Student: What is the target, and where does the antibody sit on it?

Tutor: It is a bacterial VRR-NUC domain protein. The site combines helices, a short strand and neighbouring loops.

Student: Here is the target sequence: MITKPAPLESSIVKAILKYLNSLPECYAVKTYGDAKRAGTPDIDGCLKGRSLKLEVKRPEPYGTPLTKLQAETLERWRKAGAITGVVRSVQDVKELLQKEGVIEK

And the starting antibody Fv: VH: EVQLVESGGSVVQPGRALRLSCAASGISLSSRYSYWVRQAPGKGLEWLGYIYGEGGYTYYADSVKGRFTISRDNSKNTLYLQMNSLRIEDTAVYYCAKDNPYSFLSGYNMDVWGQGTTVTVSS VL: QSVLTQPRSVSGSPGQSVTISCTGTSSDDDYYPAVSWYQQHPGKAPKFMIYDNSSRASGVPDRFSGSKSGNTASLIISGLQAEDEADYYCSSADKDNRVVFGGGTQLTVL

Structure prediction before any mutation:
Amino acid sequence: MITKPAPLESSIVKAILKYLNSLPECYAVKTYGDAKRAGTPDIDGCLKGRSLKLEVKRPEPYGTPLTKLQAETLERWRKAGAITGVVRSVQDVKELLQKEGVIEK
Amino acid sequence: EVQLVESGGSVVQPGRALRLSCAASGISLSSRYSYWVRQAPGKGLEWLGYIYGEGGYTYYADSVKGRFTISRDNSKNTLYLQMNSLRIEDTAVYYCAKDNPYSFLSGYNMDVWGQGTTVTVSS
Amino acid sequence: QSVLTQPRSVSGSPGQSVTISCTGTSSDDDYYPAVSWYQQHPGKAPKFMIYDNSSRASGVPDRFSGSKSGNTASLIISGLQAEDEADYYCSSADKDNRVVFGGGTQLTVL
Repeated sequence: MITKPAPLESSIVKAILKYLNSLPECYAVKTYGDAKRAGTPDIDGCLKGRSLKLEVKRPEPYGTPLTKLQAETLERWRKAGAITGVVRSVQDVKELLQKEGVIEK
Repeated sequence: EVQLVESGGSVVQPGRALRLSCAASGISLSSRYSYWVRQAPGKGLEWLGYIYGEGGYTYYADSVKGRFTISRDNSKNTLYLQMNSLRIEDTAVYYCAKDNPYSFLSGYNMDVWGQGTTVTVSS
Repeated sequence: QSVLTQPRSVSGSPGQSVTISCTGTSSDDDYYPAVSWYQQHPGKAPKFMIYDNSSRASGVPDRFSGSKSGNTASLIISGLQAEDEADYYCSSADKDNRVVFGGGTQLTVL
């Protein structure tokens, strides 16, 4: 049917931060200075002692593609032990954290 | 066990419409990406579009945009492909597929596929 | 427009290794999202093998591996077995987040 407009990326980031900061043993912030270094993930945090690095995208057709630098940066963080992912909603974040075993389903 | 089962394929004349269904079991489709992919006889795989999330956000390949519509009935856990103005080149096996929840790079990848349903457009 | 180019066919003997390549167009913006690989036997639906360039799908033997360097992804199949004879497709997203499949590679095990 007709595609509904997706929320702006900033609205998705805000909703995700609200969710993350509601969790016990979690602190997360938006990464400021996006122009400092290409590929920097949008959300930086820590959950139960583990680093959390999330790239936020709008659902298609509104979202920008994952760039090479974004993907490389997430992969480097993942290899270092961080919880990483590309997320488009609070539900995506919940599923990621469940997969990582840091929250219950 | 997660299963996807397509149905609705048939033989139709050019210009006609057809609706395909993809019934899912073992997982809810409502929050995830679901895909339609086709394969013409003797040819490779061609992505047609996807639907994502509770809001039902859709995106289509240029080859079918405007003619095909993807929808989902969450109460029936069923994905649909409405095909209008069918052309001879739409003849193919049509597959539905679901996303891989373990992807960390958002690769738009398809971990479970249905068996396919055959659409033949012939005059 | 993004195109993923695969060789039409490759062959190998049982027990040997083969590599199937998947090369995107020359634009850097077209070459980085994640690549996945699918196996398809005749008359069957595709089977999910590799995602995110190098991650194996559940149940896929470790003799299947994936890598990516620059604009080229590779599926490496070691210890070839007769059952590996199939068509193999790579897939990724283009610069507009449309899904693209490569043209497919027919693997023959001699």

Tutor: Every structure and outcome here reflects a computed view of the interface, not a measurement. HC and LC mark the heavy and light chains, each numbered sequentially.

Student: Step 1 makes HC G55E in CDR-H2 and LC P33Y in CDR-L1. What happens?

Tutor: Predicted binding is greatly improved, and this becomes the reference, the design that subsequent mutations build on. HC Glu55 grazes target Lys4, while LC Tyr33 loses proline's faint contact with target Leu66. Nearby, LC Asp30 and Tyr32 gain backbone hydrogen bonds to target Lys68 and Leu66. CDR-L1 may sit better, though neither mutation can be credited alone.

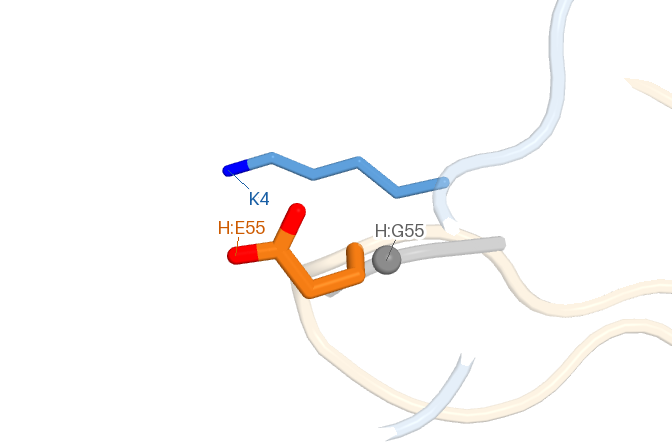
HC G55E near target Lys4, with the old side chain gray, the new one orange and target residues blue. Here and below, any dashes link polar atoms that lie close in one sampled model; the text counts only contacts that most of the models share.

Student: What about HC P101G in CDR-H3, with LC D30G and S55N?

Tutor: Together they are predicted to weaken binding, so the reference stays. LC Gly30 keeps the backbone bond to target Lys68, and LC Asn55 gains a hydrogen bond to target Arg78, but HC Ser31 loses one to target Glu95. These contacts don't clearly explain the decline.

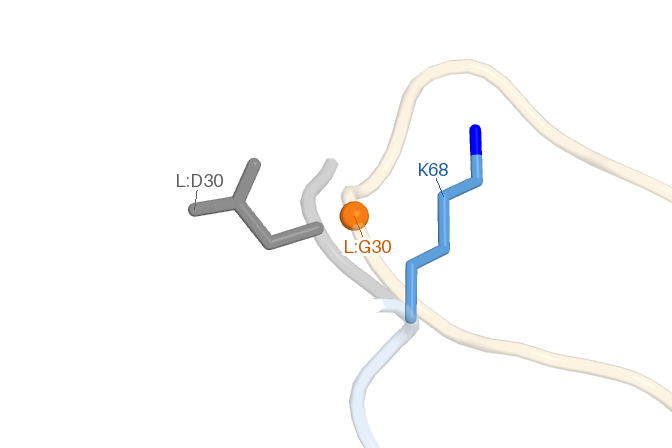
LC D30G beside target Lys68.

Student: Step 3 combines HC P101G and LC S55N with LC A93R in CDR-L3.

Tutor: That is predicted to be beneficial, and all three enter the reference. Where alanine made no steady contact, LC Arg93 forms a salt bridge with target Glu60, despite the like charge of target Arg88 nearby. This bridge plausibly explains the contrast with step 2, although LC Asp30 is also retained here.

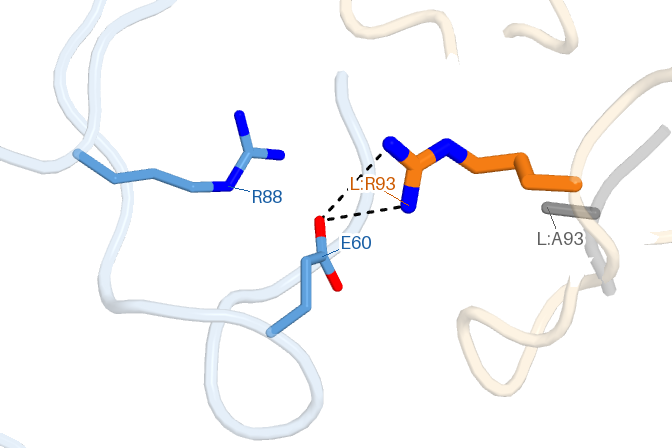
LC A93R with target Glu60 and Arg88.

Student: And HC Y52M in CDR-H2, with LC D29S and D30E?

Tutor: Predicted binding is reduced, and the reference stands. HC Tyr52 lies against target Pro59 and Arg88 and hydrogen-bonds to Ser89; methionine, lacking the ring and hydroxyl, finds no steady partner. Both LC positions keep their backbone bonds, making the tyrosine the likelier loss.

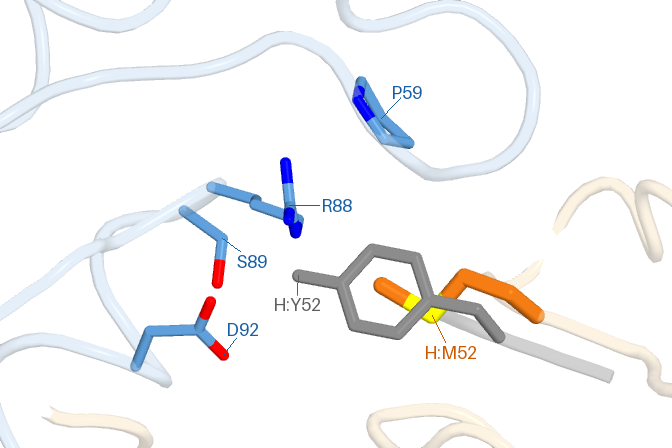
HC Y52M with target Pro59, Arg88, Ser89 and Asp92.

Student: Step 5 tries HC Y102G and F104W in CDR-H3, plus LC N97G.

Tutor: The set is predicted to be deleterious and is dropped. HC Tyr102 and Phe104 cover target Arg78, Glu95, Leu96 and Lys99, whereas glycine and tryptophan only skim the surface. LC Gly97 also gives up asparagine's hydrogen bonds to the target backbone at Pro61 and Gly63. Any of these losses could matter.

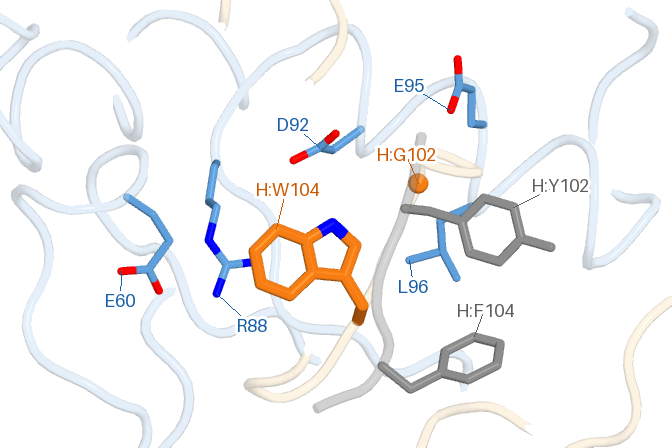
HC F104W and Y102G near target Asp92, Glu95 and Leu96, with the old binder laid onto the new pose.

Student: How do HC G101I and Y102R fare with LC R93A?

Tutor: They are predicted to weaken binding and aren't kept. HC Arg102 trades aromatic packing for salt bridges to target Asp92 and Glu95, HC Ile101 makes no steady contact, and LC Ala93 loses the bridge to target Glu60. The new charge pairs apparently don't repay the losses.

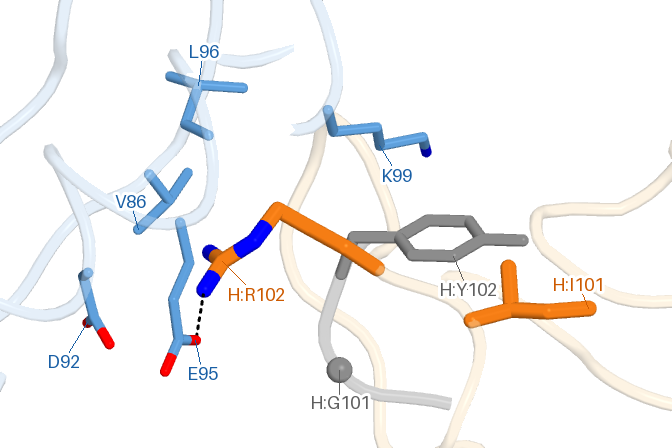
HC Y102R and G101I near target Asp92, Glu95 and Lys99, with the old binder laid onto the new pose.

Student: Step 7 brings HC R32N in CDR-H1, and HC L105P and S106N in CDR-H3.

Tutor: Predicted binding is reduced, so nothing carries forward. HC Asn32 lacks the charge to pair with target Glu95. HC Pro105 abandons leucine's place against target Leu66, Ala71 and Glu75, and HC Asn106 loses serine's hydrogen bond to target Arg88. Hydrogen bonds gained elsewhere seem insufficient.

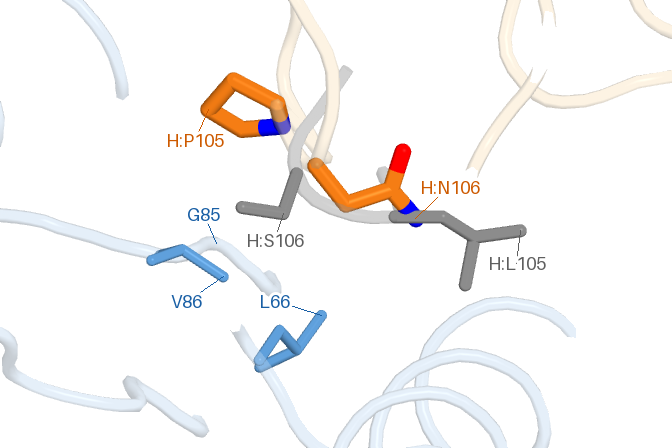
HC L105P and S106N with target Leu66, Gly85 and Val86, the old binder overlaid on the new pose.

Student: What of HC S34T and Y102I with LC R93A?

Tutor: That is predicted to be strongly deleterious and is discarded. Of tyrosine's target partners, HC Ile102 keeps only Lys99, and the bridge to target Glu60 disappears again. HC position 34 makes no steady contact either way. Unlike in step 6, no new salt bridges appear, which may explain the larger drop.

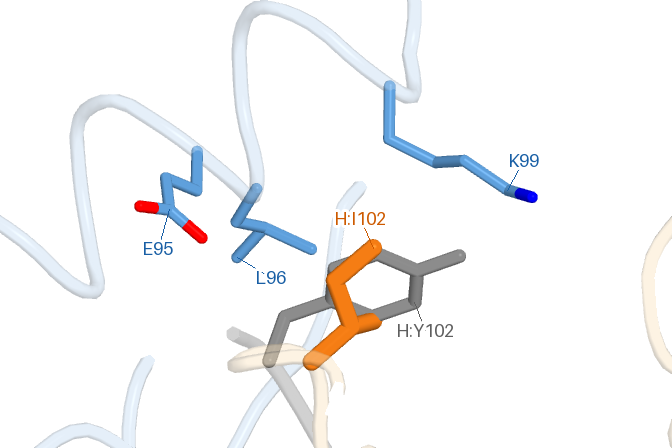
HC Y102I with target Glu95, Leu96 and Lys99.

Student: Step 9 pairs HC Y33G in CDR-H1 with LC K95I in CDR-L3.

Tutor: Predicted binding is essentially unchanged, and the reference stays. Removing HC Tyr33 costs packing and hydrogen bonds at target Glu60 and Arg88, but HC Tyr50 and Tyr52 gain contacts with target Pro61 and Glu60, perhaps compensating. LC position 95 still just brushes target Pro65.

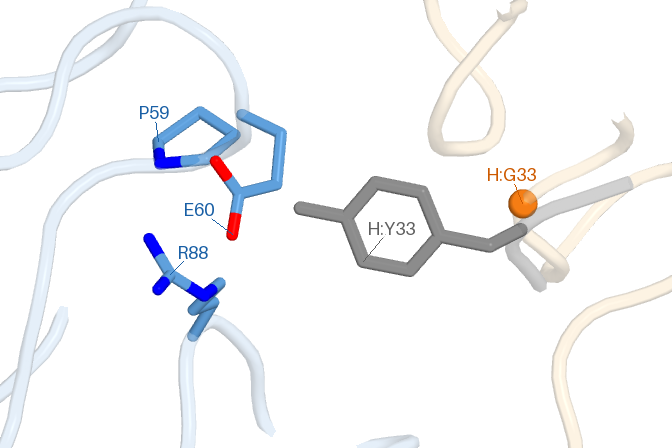
HC Y33G with target Pro59, Glu60 and Arg88.

Student: And HC Y102E with LC D30G?

Tutor: The pair is predicted to weaken binding and is set aside. HC Glu102 forms a salt bridge with target Lys99 but gives up tyrosine's broad packing, while LC Gly30 keeps its backbone bond. This target helix seems to prefer a ring to either charge.

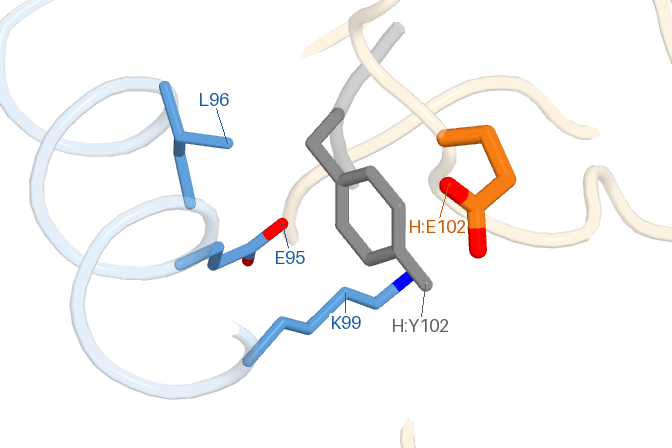
HC Y102E with target Glu95, Leu96 and Lys99.

Student: Step 11 combines HC Y33G with LC D30G and N53D.

Tutor: This is predicted to strengthen binding and becomes the reference. HC Tyr50 and Tyr52 again gain packing as HC Tyr33's contacts vanish. LC Gly30 retains the bond to target Lys68, which needs no side chain, and LC position 53 in CDR-L2 has no steady contact before or after. The contacts leave the gain unexplained.

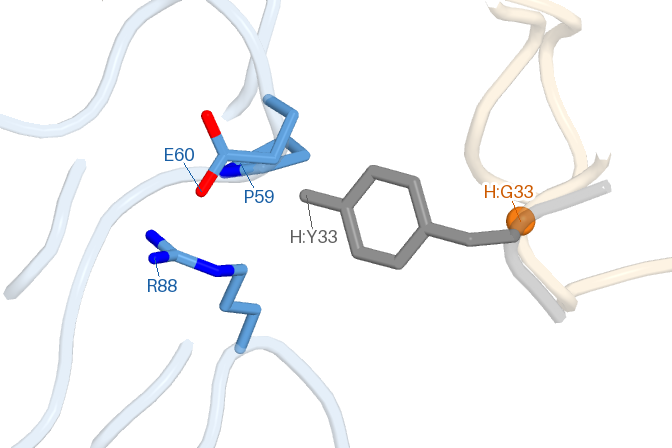
HC Y33G beside target Pro59, Glu60 and Arg88.

Student: What follows from HC Y52Q, Y57D and Y102N?

Tutor: Predicted binding is sharply reduced, so the reference holds. These tyrosines cover the target's N-terminal loop, its Pro59 loop and its Glu95 helix. With smaller polar replacements, the antibody cannot be placed reliably, so lost aromatic packing is only a plausible cause.

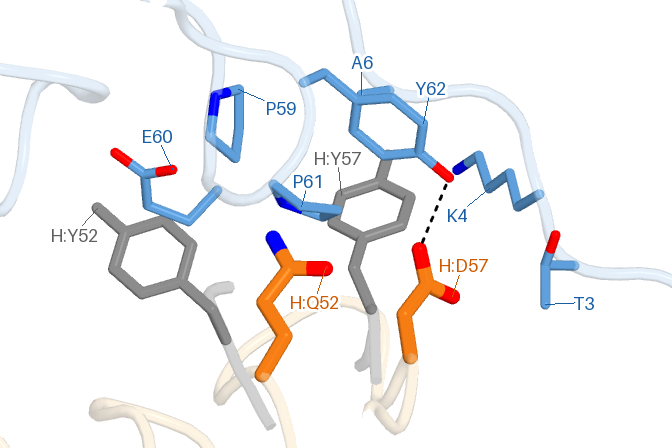
HC Y57D and Y52Q with target Ala6, Pro59, Glu60 and Tyr62.

Student: Step 13 makes HC E55Q, Y57L and Y102M.

Tutor: They are predicted to weaken binding greatly and are dropped. HC Gln55 adds contact with target Pro7, but HC Leu57 cannot make tyrosine's hydrogen bond to the target Pro5 backbone, and HC Met102 retains only target Leu96. Hydrophobicity alone seems a poor substitute for tyrosine.

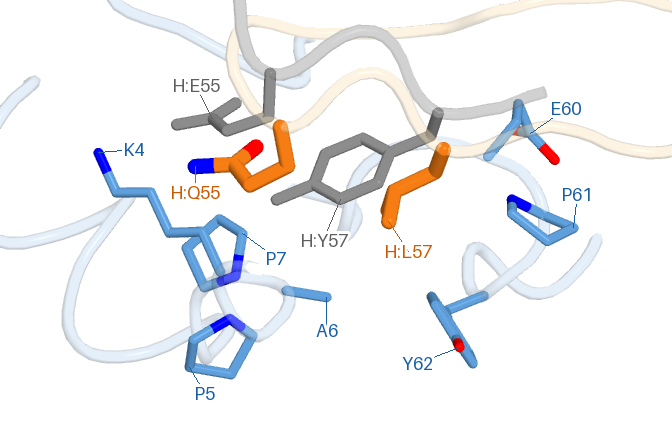
HC Y57L and E55Q with target Lys4, Pro5, Pro7 and Tyr62.

Student: How about HC F104E with LC Y31R and R93S?

Tutor: The combination is predicted to be strongly deleterious and isn't adopted. None of the replacements makes steady contact. Gone are HC Phe104's packing against target Arg78 and Leu96, LC Tyr31's against target Pro65 and Thr67, and LC Arg93's salt bridge. The antibody shifts, and HC Tyr102 loses its packing too.

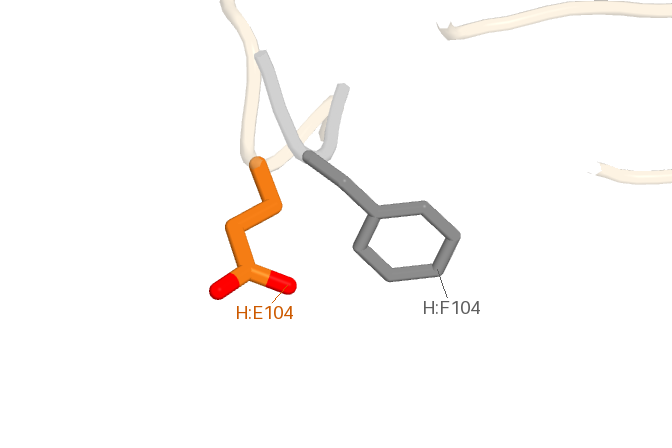
HC F104E, with the old binder laid onto the new pose.

Student: Step 15 tries HC S28T and F104W with LC K95E.

Tutor: Predicted binding is reduced, leaving the reference in place. HC Trp104 keeps target Arg78 but loses Leu96, and its neighbours HC Tyr102 and Leu105 shed contacts. The other mutated positions hardly engage the target, suggesting that the larger ring fits less well.

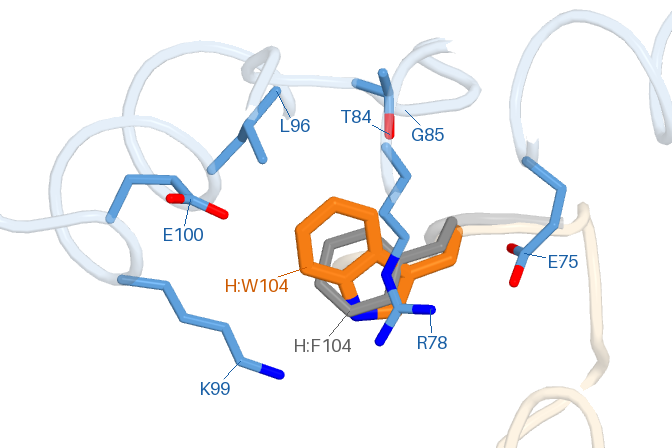
HC F104W with target Glu75, Arg78 and Leu96.

Student: Which design is best overall?

Tutor: The one from step 11, with predicted binding greatly improved over the start. It carries HC Y33G, G55E and P101G, and LC D30G, P33Y, N53D, S55N and A93R.

Its sequence is: VH: EVQLVESGGSVVQPGRALRLSCAASGISLSSRGSYWVRQAPGKGLEWLGYIYGEEGYTYYADSVKGRFTISRDNSKNTLYLQMNSLRIEDTAVYYCAKDNGYSFLSGYNMDVWGQGTTVTVSS VL: QSVLTQPRSVSGSPGQSVTISCTGTSSDDGYYYAVSWYQQHPGKAPKFMIYDDSNRASGVPDRFSGSKSGNTASLIISGLQAEDEADYYCSSRDKDNRVVFGGGTQLTVL

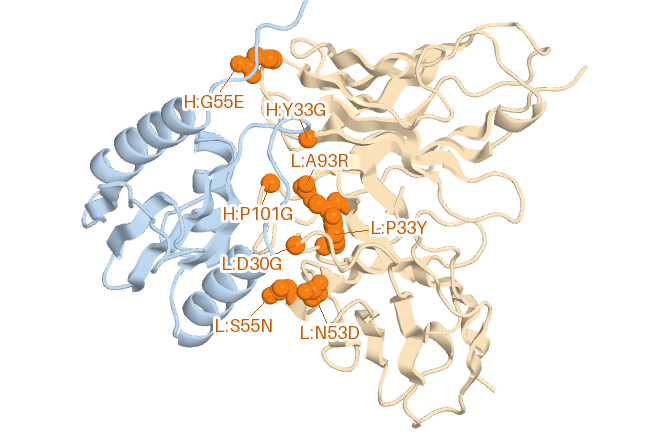
The final complex, with the target pale blue, the binder pale orange and side chains that differ from the start as orange spheres.

Student: So what does this target want from a binder?

Tutor: The predictions favor tyrosines at HC 52 and 57 against the target's proline-rich loops, and HC Tyr102, Phe104 and Leu105 against its helices. They favor arginines at HC 32 and LC 93 to pair with target Glu95 and Glu60, and a small hydrogen-bonding serine at HC 106. CDR-L1 contributes LC Tyr31 packing and backbone bonds to target Leu66 and Lys68, while HC 33 and LC 30 can accept glycine.

Since the mutations come in groups, these individual preferences are inferences. Still, the predictions argue against enlarging HC Phe104, removing LC Arg93, or exchanging the key aromatic rings for charged, polar or aliphatic side chains, even when a new salt bridge results.